The target is a HEPN domain-containing protein from Ignavibacteriales.

Target sequence: MRDGMAKDQKEWFLQSEYDYESAQAMFQAGKYIYSVFMCHLSIEKYLKGIYRINQNVEPPRVHSLVFLVEVNKISVPEKFKNFLLEIDDAAVSTRYPDSLILLANEFEISVAHEIMLKTKEFMEWLKNEYQK

Starting nanobody, numbered sequentially along the chain like the target: QVQLQESGGGLVQAGGSLRLSCAKSGRTDSIHTMGWFRQAPGKEREFVAAIDWSDGKTNYADSVKGRFTILRDKGMNTAYLQMNSLEPEDTAVYYCAALIRGADLQREELFWGQGTQVTVSS

In silico complex, binder last:
């Protein structure tokens, strides 16, 4: 296995961590829509990093977290299943909203905070299961 | 509604070949990716292969690399799984999966077929 492939997994995980830190920054700035978007991006990159470890090739170029957990054969605990569906939907709306005002009402501080907590909890669970 | 129809399963001797097909029908939203998963008795569903609809890039599970080939026919909205050098361990129900983009071209929604049985006898 070549060094370049190993560095590619590390780059996926590095960017995932950077994206979660960006979600925190956006949350502190009151930019809750972007905080939610960055949570999704963080999980997506982490799952792609896991794929890179498992298969040593570029992951599928998809945004669906549900698909990415399936290709990695990840048995997601029940408490995260609805979260993954919800955040997959949120990634579409937060990237290209039809109405900023309506979307901002949907992703108020309490909703965004809950998504950030679930993202961190899920990411910690993933690390325990797959980065050993 | 999107429908995925698998065909081509059956009984085959070890060392033989089968070709599975999966045709997407229903609403005309664009295909992003199609793929195959399989579930052997008493085991969890596992990934087999996937193909990007736009450029044809493929991904394979290690257990099938070199033996299976995924192909697409964009005009027929159909993916194929050519399975060569089949082993008894390949016995499973094979499920087609598709990521479909909605009219906004951003949403990626995952759909599953009903499955087709592949049985490899020794």
């Amino acid at each position: 296995m070549r060094d370049g492939m190993a560095k590619d997994q590390k780059e996926w995980f590095l960017q995932s961590e950077y994206d979660y830190e960006s979600a925190q920054a956006m949350f502190q700035a009151g930019k809750y829509i972007y905080s939610v978007f960055m949570c999704h991006l963080s999980i997506e990159k982490y799952l792609k990093g896991i794929y890179r470890i498992n298969q040593n090739v570029e992951p599928p170029r998809v945004h669906s977290l549900v698909f990415l957990v399936e290709v990695n054969k990840i048995s997601v605990p029940e408490k995260f299943k609805n979260f993954l569906l919800e955040i997959d939907d949120a990634a579409v709306s937060t990237r290209y909203p039809d109405s900023l005002i309506l979307l901002a009402n949907e992703f108020e501080i309490s909703v965004a905070h809950e998504i950030m907590l679930k993202t961190k909890e899920f990411m910690e669970w993933l690390k325990n299961e797959y980065q050993k | 509604q999107v429908q995925l129809q698998e065909s081509g399963g059956g009984l085959v001797q070890a060392g033989g070949s089968l070709r599975l097909s999966c045709a997407k029908s229903g609403r005309t939203d664009s295909i992003h990716t199609m793929g195959w998963f399989r579930q052997a008795p008493g085991k969890e569903r596992e990934f087999v292969a996937a193909i990007d609809w736009s450029d044809g890039k493929t991904n394979y599970a290690d257990s099938v690399k070199g033996r299976f080939t995924i192909l697409r026919d964009k005009g027929m909205n159909t993916a194929y799984l050519q399975m060569n050098s089949l082993e008894p361990e390949d016995t499973a129900v094979y499920y087609c999966a598709a990521l479909i983009r909605g009219a906004d071209l951003q949403r990626e929604e995952l759909f599953w077929g009903q499955g087709t049985q592949v049985t490899v006898s020794s």

All structures here, and the direction of every change in binding, came from computation and were never checked by experiment.

The first variant put leucine in place of both Asp104 and Gln106 in the nanobody's CDR3, and the predicted effect was negative. Asp104 had only grazed the target's Val92, while Gln106 had rested against the target's Tyr96. Leu104 found no stable partner, and Leu106 merely brushed Val92 and Tyr96. The nanobody's Arg107 packed more closely against the target's Asp89, but the added hydrophobic surface apparently found little to bury itself against. The starting design remained the baseline.

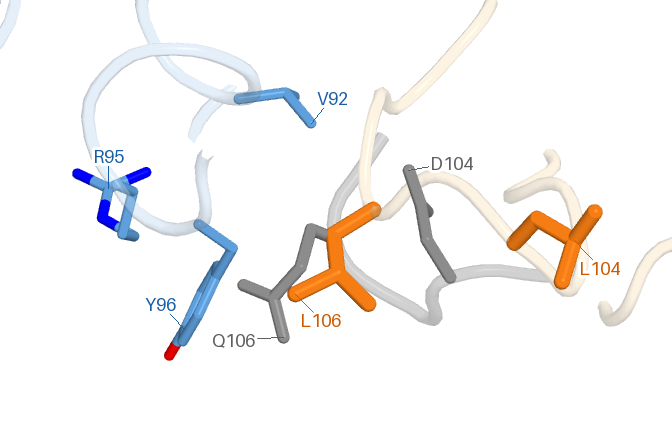
Leucine in place of Asp104 and Gln106 near the target's Val92, Arg95 and Tyr96, with old side chains in gray, new ones in orange and target residues in blue. Here and below, any dashes link polar atoms that lie close in one sampled model; the text follows the consensus of the predictions, so the two can differ.

Next came asparagine in place of Asp52 in CDR2, together with histidine in place of Leu110 in CDR3. The predicted effect was strongly negative. In the baseline, Asp52 formed a salt bridge with the target's Arg61, and Leu110 lay against Phe67 on a target helix. The variant could not be placed reliably on the target, so its new contacts were unknown. Either the lost charge or a more polar neighbor for the phenyl ring could have been responsible.

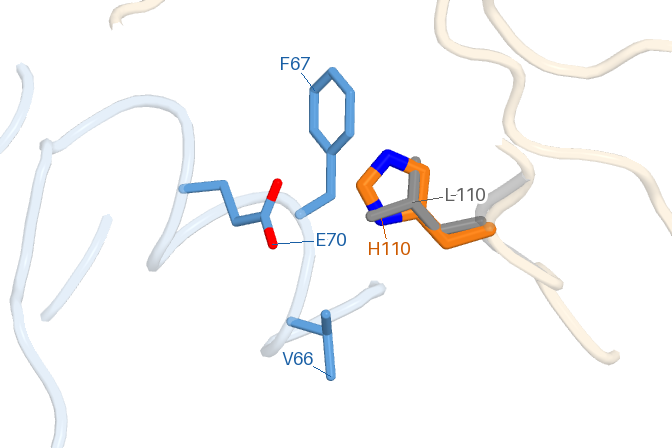
Histidine in place of Leu110, beside the target's Val66, Phe67 and Glu70.

Serine in place of Thr33 in CDR1, paired with glutamate in place of Asp104, had a large negative predicted effect. Thr33 had lightly touched the target's Val62 and Phe67; serine, a methyl group smaller, reached only Val62. Glu104 lost the faint contact with Val92, and the nanobody shifted on the target. Such marginal contacts did not readily explain so large a penalty.

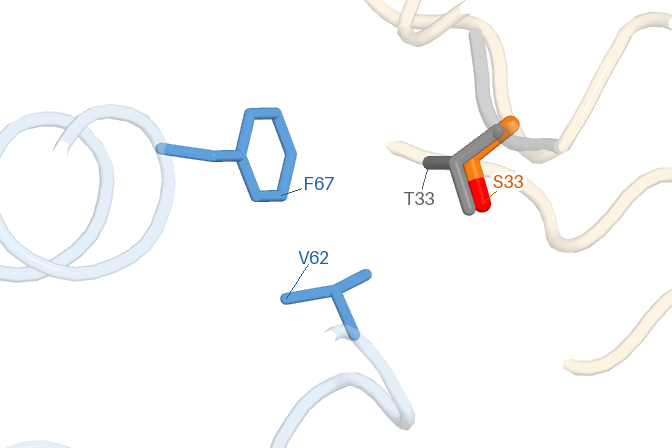
Serine in place of Thr33, with the target's Val62 and Phe67.

With tryptophan in place of Arg107 in CDR3, the predicted effect was again strongly negative. The arginine had made a salt bridge to the target's Asp89 and leaned on Val92. The indole spread across the target's His40, His63, Ala91, Val92 and Arg95, and the nanobody's Gln106 gained a hydrogen bond to Tyr96. However, the salt bridge was gone, and the nanobody's Leu99 came away from the target's Ser64. The broader contact seemed a poor exchange for a matched pair of charges.

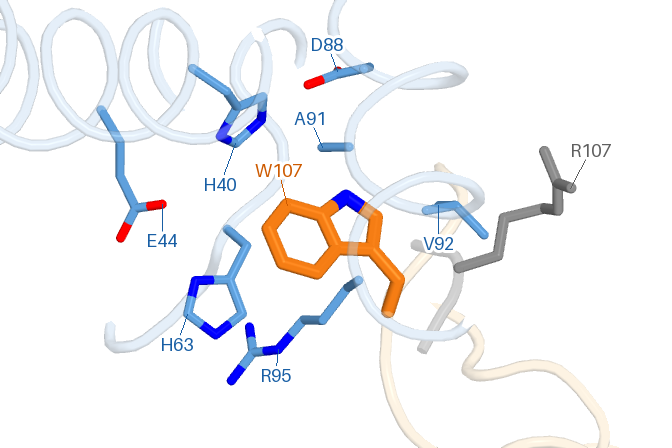
Tryptophan in place of Arg107, among target residues including His40, His63, Ala91, Val92 and Arg95.

Serine in place of Asp55 in CDR2 gave a negative predicted effect. Asp55 had shared the target's Arg61 with Asp52. The serine held no lasting contact, and Asp52 lost its salt bridge as well, which suggested that the two carboxylates worked together to hold the arginine.

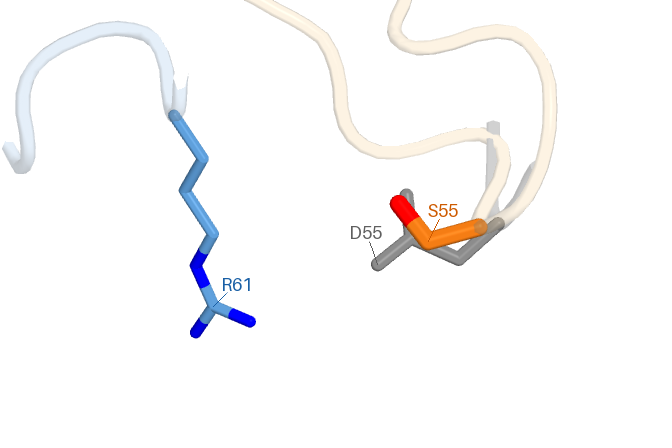
Serine in place of Asp55, near the target's Arg61.

Another variant carried glycine in place of Gln106 and alanine in place of Leu110. Its predicted effect was negative by a wide margin. These CDR3 side chains had covered the target's Tyr96 and Phe67, respectively, and without them no dependable binding mode emerged. Removing packing from two aromatic rings was a plausible cause, though glycine may also have loosened the loop.

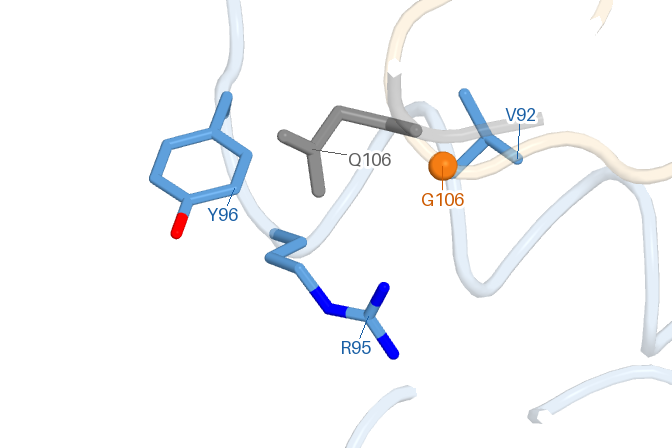
Glycine in place of Gln106, with the target's Val92, Arg95 and Tyr96.

For isoleucine in place of Thr33 with valine in place of Glu108, the predicted effect was sharply negative. Unlike the lightly engaged CDR1 threonine, Glu108 in CDR3 had been closely fitted to a target loop, packing against Val62 and His63 and hydrogen bonding to the backbone of His63 and Ser64. The variant's position on the target was uncertain. A valine side chain cannot make those hydrogen bonds, but a contribution from the bulkier Ile33 could not be excluded.

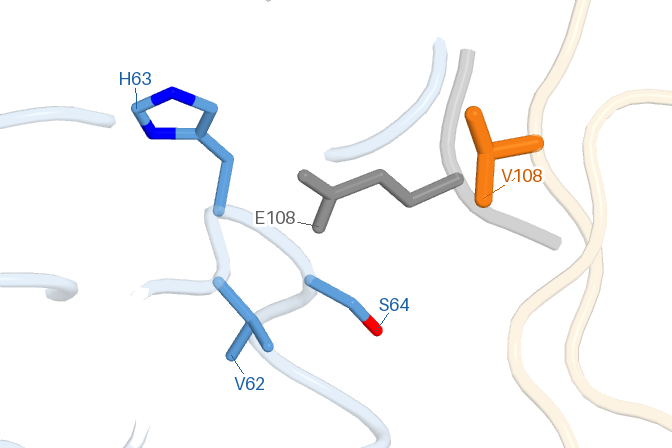
Valine in place of Glu108, overlaid on the baseline complex beside the target's Val62, His63 and Ser64.

Arginine in place of His32 in CDR1 was negative in its predicted effect. The histidine had hydrogen bonded to the backbone of the target's Arg61 while resting on Val62. Arginine kept the hydrogen bond but gave up the packing, and the nanobody's Asp52 lost its bridge to Arg61. An extra positive charge so near a target arginine may have disturbed that pairing.

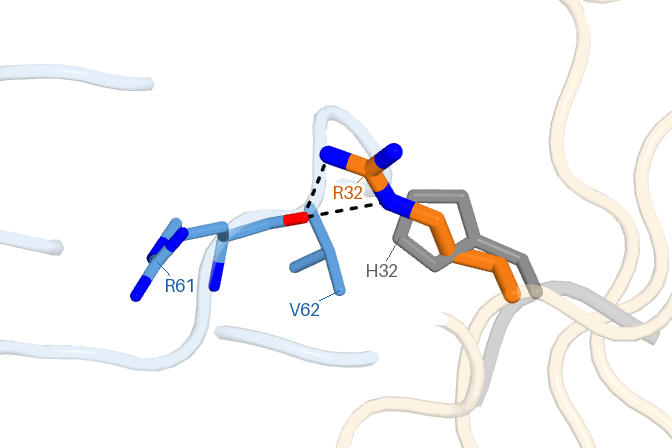
Arginine in place of His32, next to the target's Arg61 and Val62.

Leucine in place of Asp55 was then combined with serine in place of Glu108, with a strongly negative predicted effect. No convincing complex was obtained. Leucine could not reproduce the CDR2 salt bridge to the target's Arg61, and serine was probably too short to reach the backbone of His63 and Ser64 from CDR3. Two polar anchors had been changed at once, so their shares could not be separated.

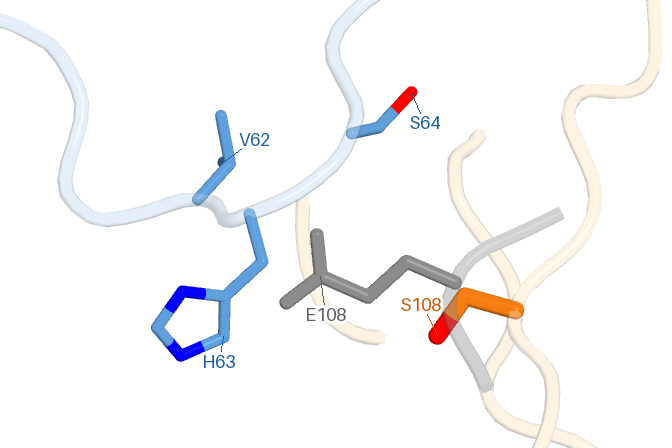
Serine in place of Glu108, superimposed on the baseline complex with the target's Val62, His63 and Ser64.

Valine in place of Ala50 and tryptophan in place of Lys57, both in CDR2, had a positive predicted effect. Ala50 had scarcely reached the target's Phe67, whereas valine packed against it. Lys57 had sat close to the like charge of the target's Arg61, whereas tryptophan lay against the target's Arg2, Glu58 and Pro60. The surroundings reorganized too: the nanobody's Asp52 and Asp55 switched their salt bridges from Arg61 to Arg2, and its Asn59 lost packing on the target's Tyr51 but gained a hydrogen bond to the target's Gln55. Better filling and relief of charge repulsion could both have helped, and neither mutation was tried alone. This variant became the baseline.

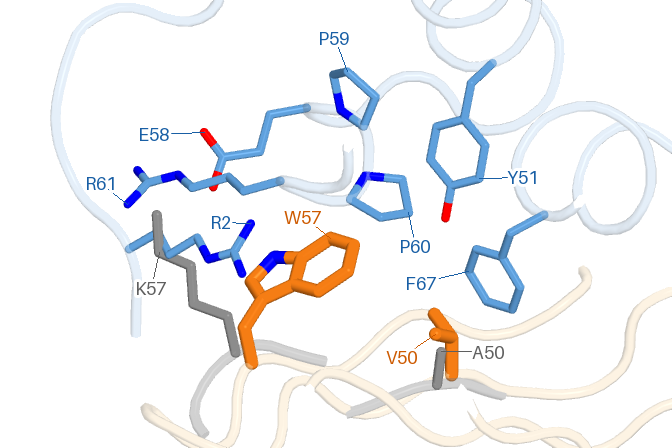
Valine in place of Ala50 and tryptophan in place of Lys57, with target residues including Arg2, Glu58, Pro60, Arg61 and Phe67.

On that background, aspartate was put in place of Asn59 in CDR2, and the predicted effect was positive. Like the asparagine, it hydrogen bonded to Tyr51 and Gln55 on a target helix, and the backbone of the nanobody's Tyr60 now bonded to Gln55 as well. A carboxylate is a stronger acceptor than an amide, which may have tightened this edge of the interface. The mutation was carried forward, giving a baseline with Val50, Trp57 and Asp59.

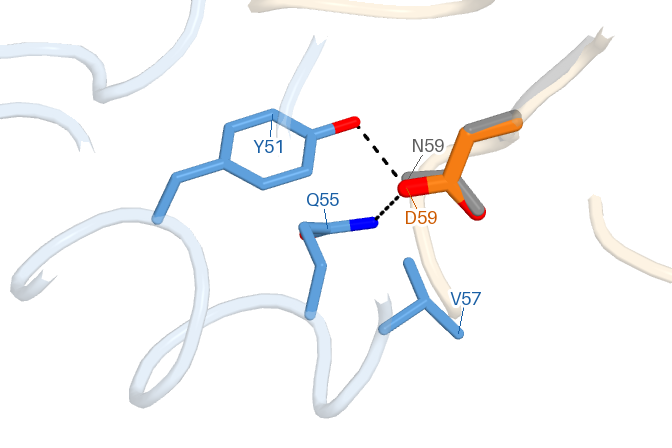
Aspartate in place of Asn59, with the target's Tyr51, Gln55 and Val57.

Serine in place of Thr33, this time with glutamine in place of Asp55, produced a large negative predicted effect. In the baseline, Thr33 now packed against the target's Phe67 and Asp55 paired with Arg2; neither replacement kept a stable contact. The nanobody shifted, bringing its Phe47 onto the target's Pro60 and Phe67 and its Val50 onto Val62. Meanwhile its His32 let go of Arg61 and Val62, and its Glu44 lost a hydrogen bond to the target's Ser75. Both variants containing Ser33 had shifted, hinting that the threonine helped seat the nanobody, though each carried a second mutation.

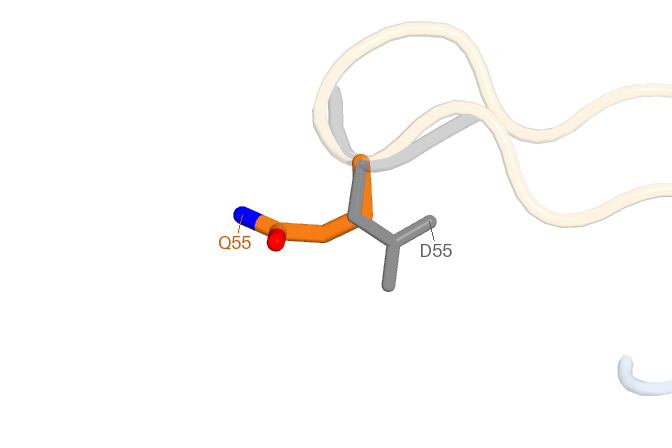
Glutamine in place of Asp55, with the baseline nanobody overlaid on the variant's position and no target residue close enough to draw.

With threonine in place of Asp52 and leucine in place of Asp55, the predicted effect was heavily negative. Both CDR2 aspartates had formed salt bridges with the target's Arg2, and the variant had no well-defined position on the target. Presumably neither the hydroxyl nor the hydrocarbon could stand in for the lost charges.

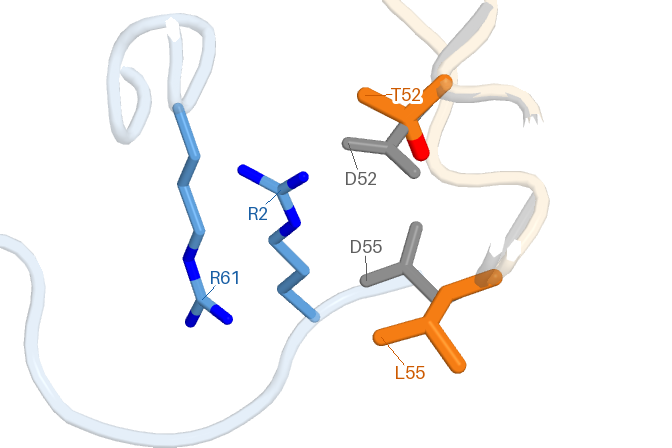
Threonine in place of Asp52 and leucine in place of Asp55, overlaid on the baseline complex near the target's Arg2 and Arg61.

The predicted effect of serine in place of Asp52 with glycine in place of Asp55 was also strongly negative. The same two bridges to the target's Arg2 were removed, and again no trustworthy arrangement was found. Since small replacements fared as poorly as bulkier ones, missing charge was a likelier explanation than crowding.

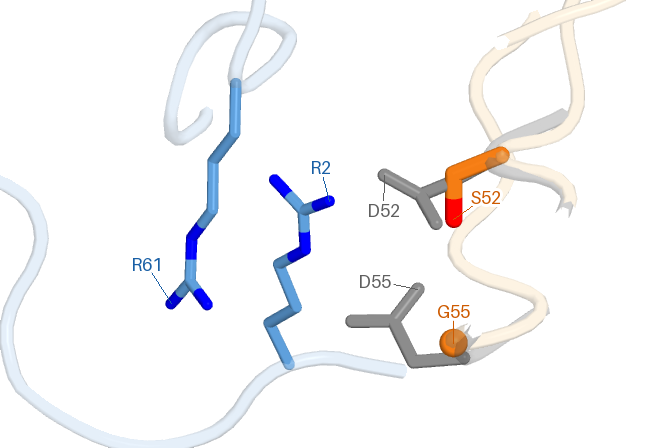
Serine in place of Asp52 and glycine in place of Asp55, laid over the baseline complex with the target's Arg2 and Arg61.

Leucine in place of Asp52, on its own, had a large negative predicted effect. Leucine is branched like aspartate but cannot pair with the target's Arg2, and the complex could not be modelled with confidence. Changing this one position was enough, even with Asp55 still present.

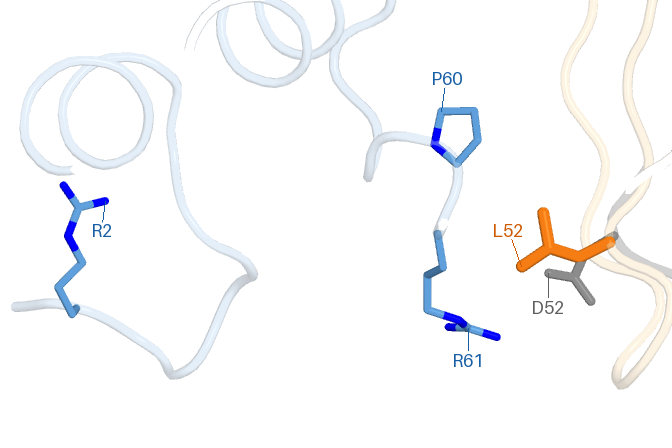
Leucine in place of Asp52, near the target's Arg2, Pro60 and Arg61.

For glutamate in place of Asp52, the predicted effect was strongly negative too. The charge was preserved, yet the bridge to the target's Arg2 was lost, and the nanobody adopted a different orientation in which Glu52 only skimmed the target's His63. The position therefore seemed to need aspartate's short reach as well as its charge.

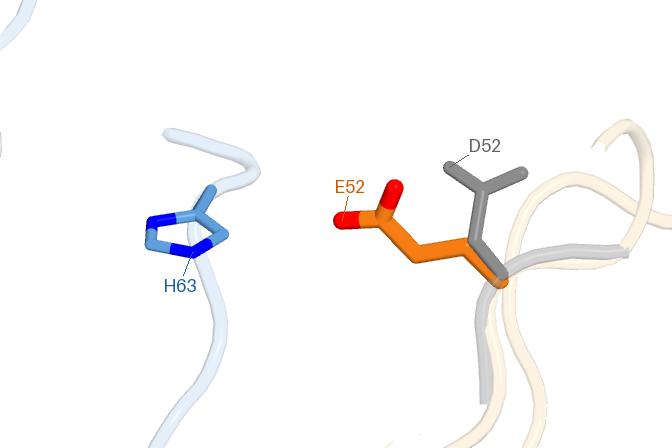
Glutamate in place of Asp52 near the target's His63, with the baseline nanobody overlaid on the variant's position.

The best design overall had valine in place of Ala50, tryptophan in place of Lys57 and aspartate in place of Asn59. Its interface was modelled with confidence, and the predicted effect relative to the starting nanobody was strongly positive.

Final sequence: QVQLQESGGGLVQAGGSLRLSCAKSGRTDSIHTMGWFRQAPGKEREFVAVIDWSDGWTDYADSVKGRFTILRDKGMNTAYLQMNSLEPEDTAVYYCAALIRGADLQREELFWGQGTQVTVSS

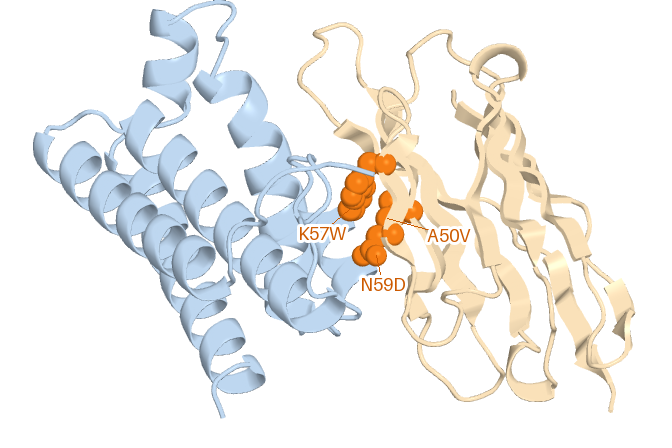
The whole final complex, with the target in pale blue, the nanobody in pale orange and the side chains that differ from the start as orange spheres.

For this target, the predictions favored a nonpolar center ringed by well-matched polar contacts. The target's Phe67 was covered by the nanobody's Thr33, Phe37, Val50, Leu99 and Leu110. Around it, framework residues Phe47, Trp112, Arg45, Glu46 and Glu44 met the target's Val71, Glu70, Lys73 and Ser75, although these framework positions were never varied. In CDR2, the preference was for aspartates at 52 and 55 facing a target arginine, a broad aromatic at 57 against the target's Arg2, Pro59 and Pro60, and a carboxylate at 59 for the target's Tyr51 and Gln55. Elsewhere, the models favored keeping His32 and Glu108 against the target loop from Arg61 to Ser64, Gln106 on the target's Tyr96, and the positive charge of Arg107 opposite the target's Asp89.

The predictions argued against neutralizing either of the aspartates at 52 and 55, lengthening Asp52, placing positive charge near the target's Arg61, or trading a salt bridge for hydrophobic bulk. Variants that shortened Thr33, Glu108 or Leu110 also fared badly, though always alongside another mutation. The predicted gains came from refining lightly engaged or mismatched positions in CDR2 while leaving the charged anchors in place.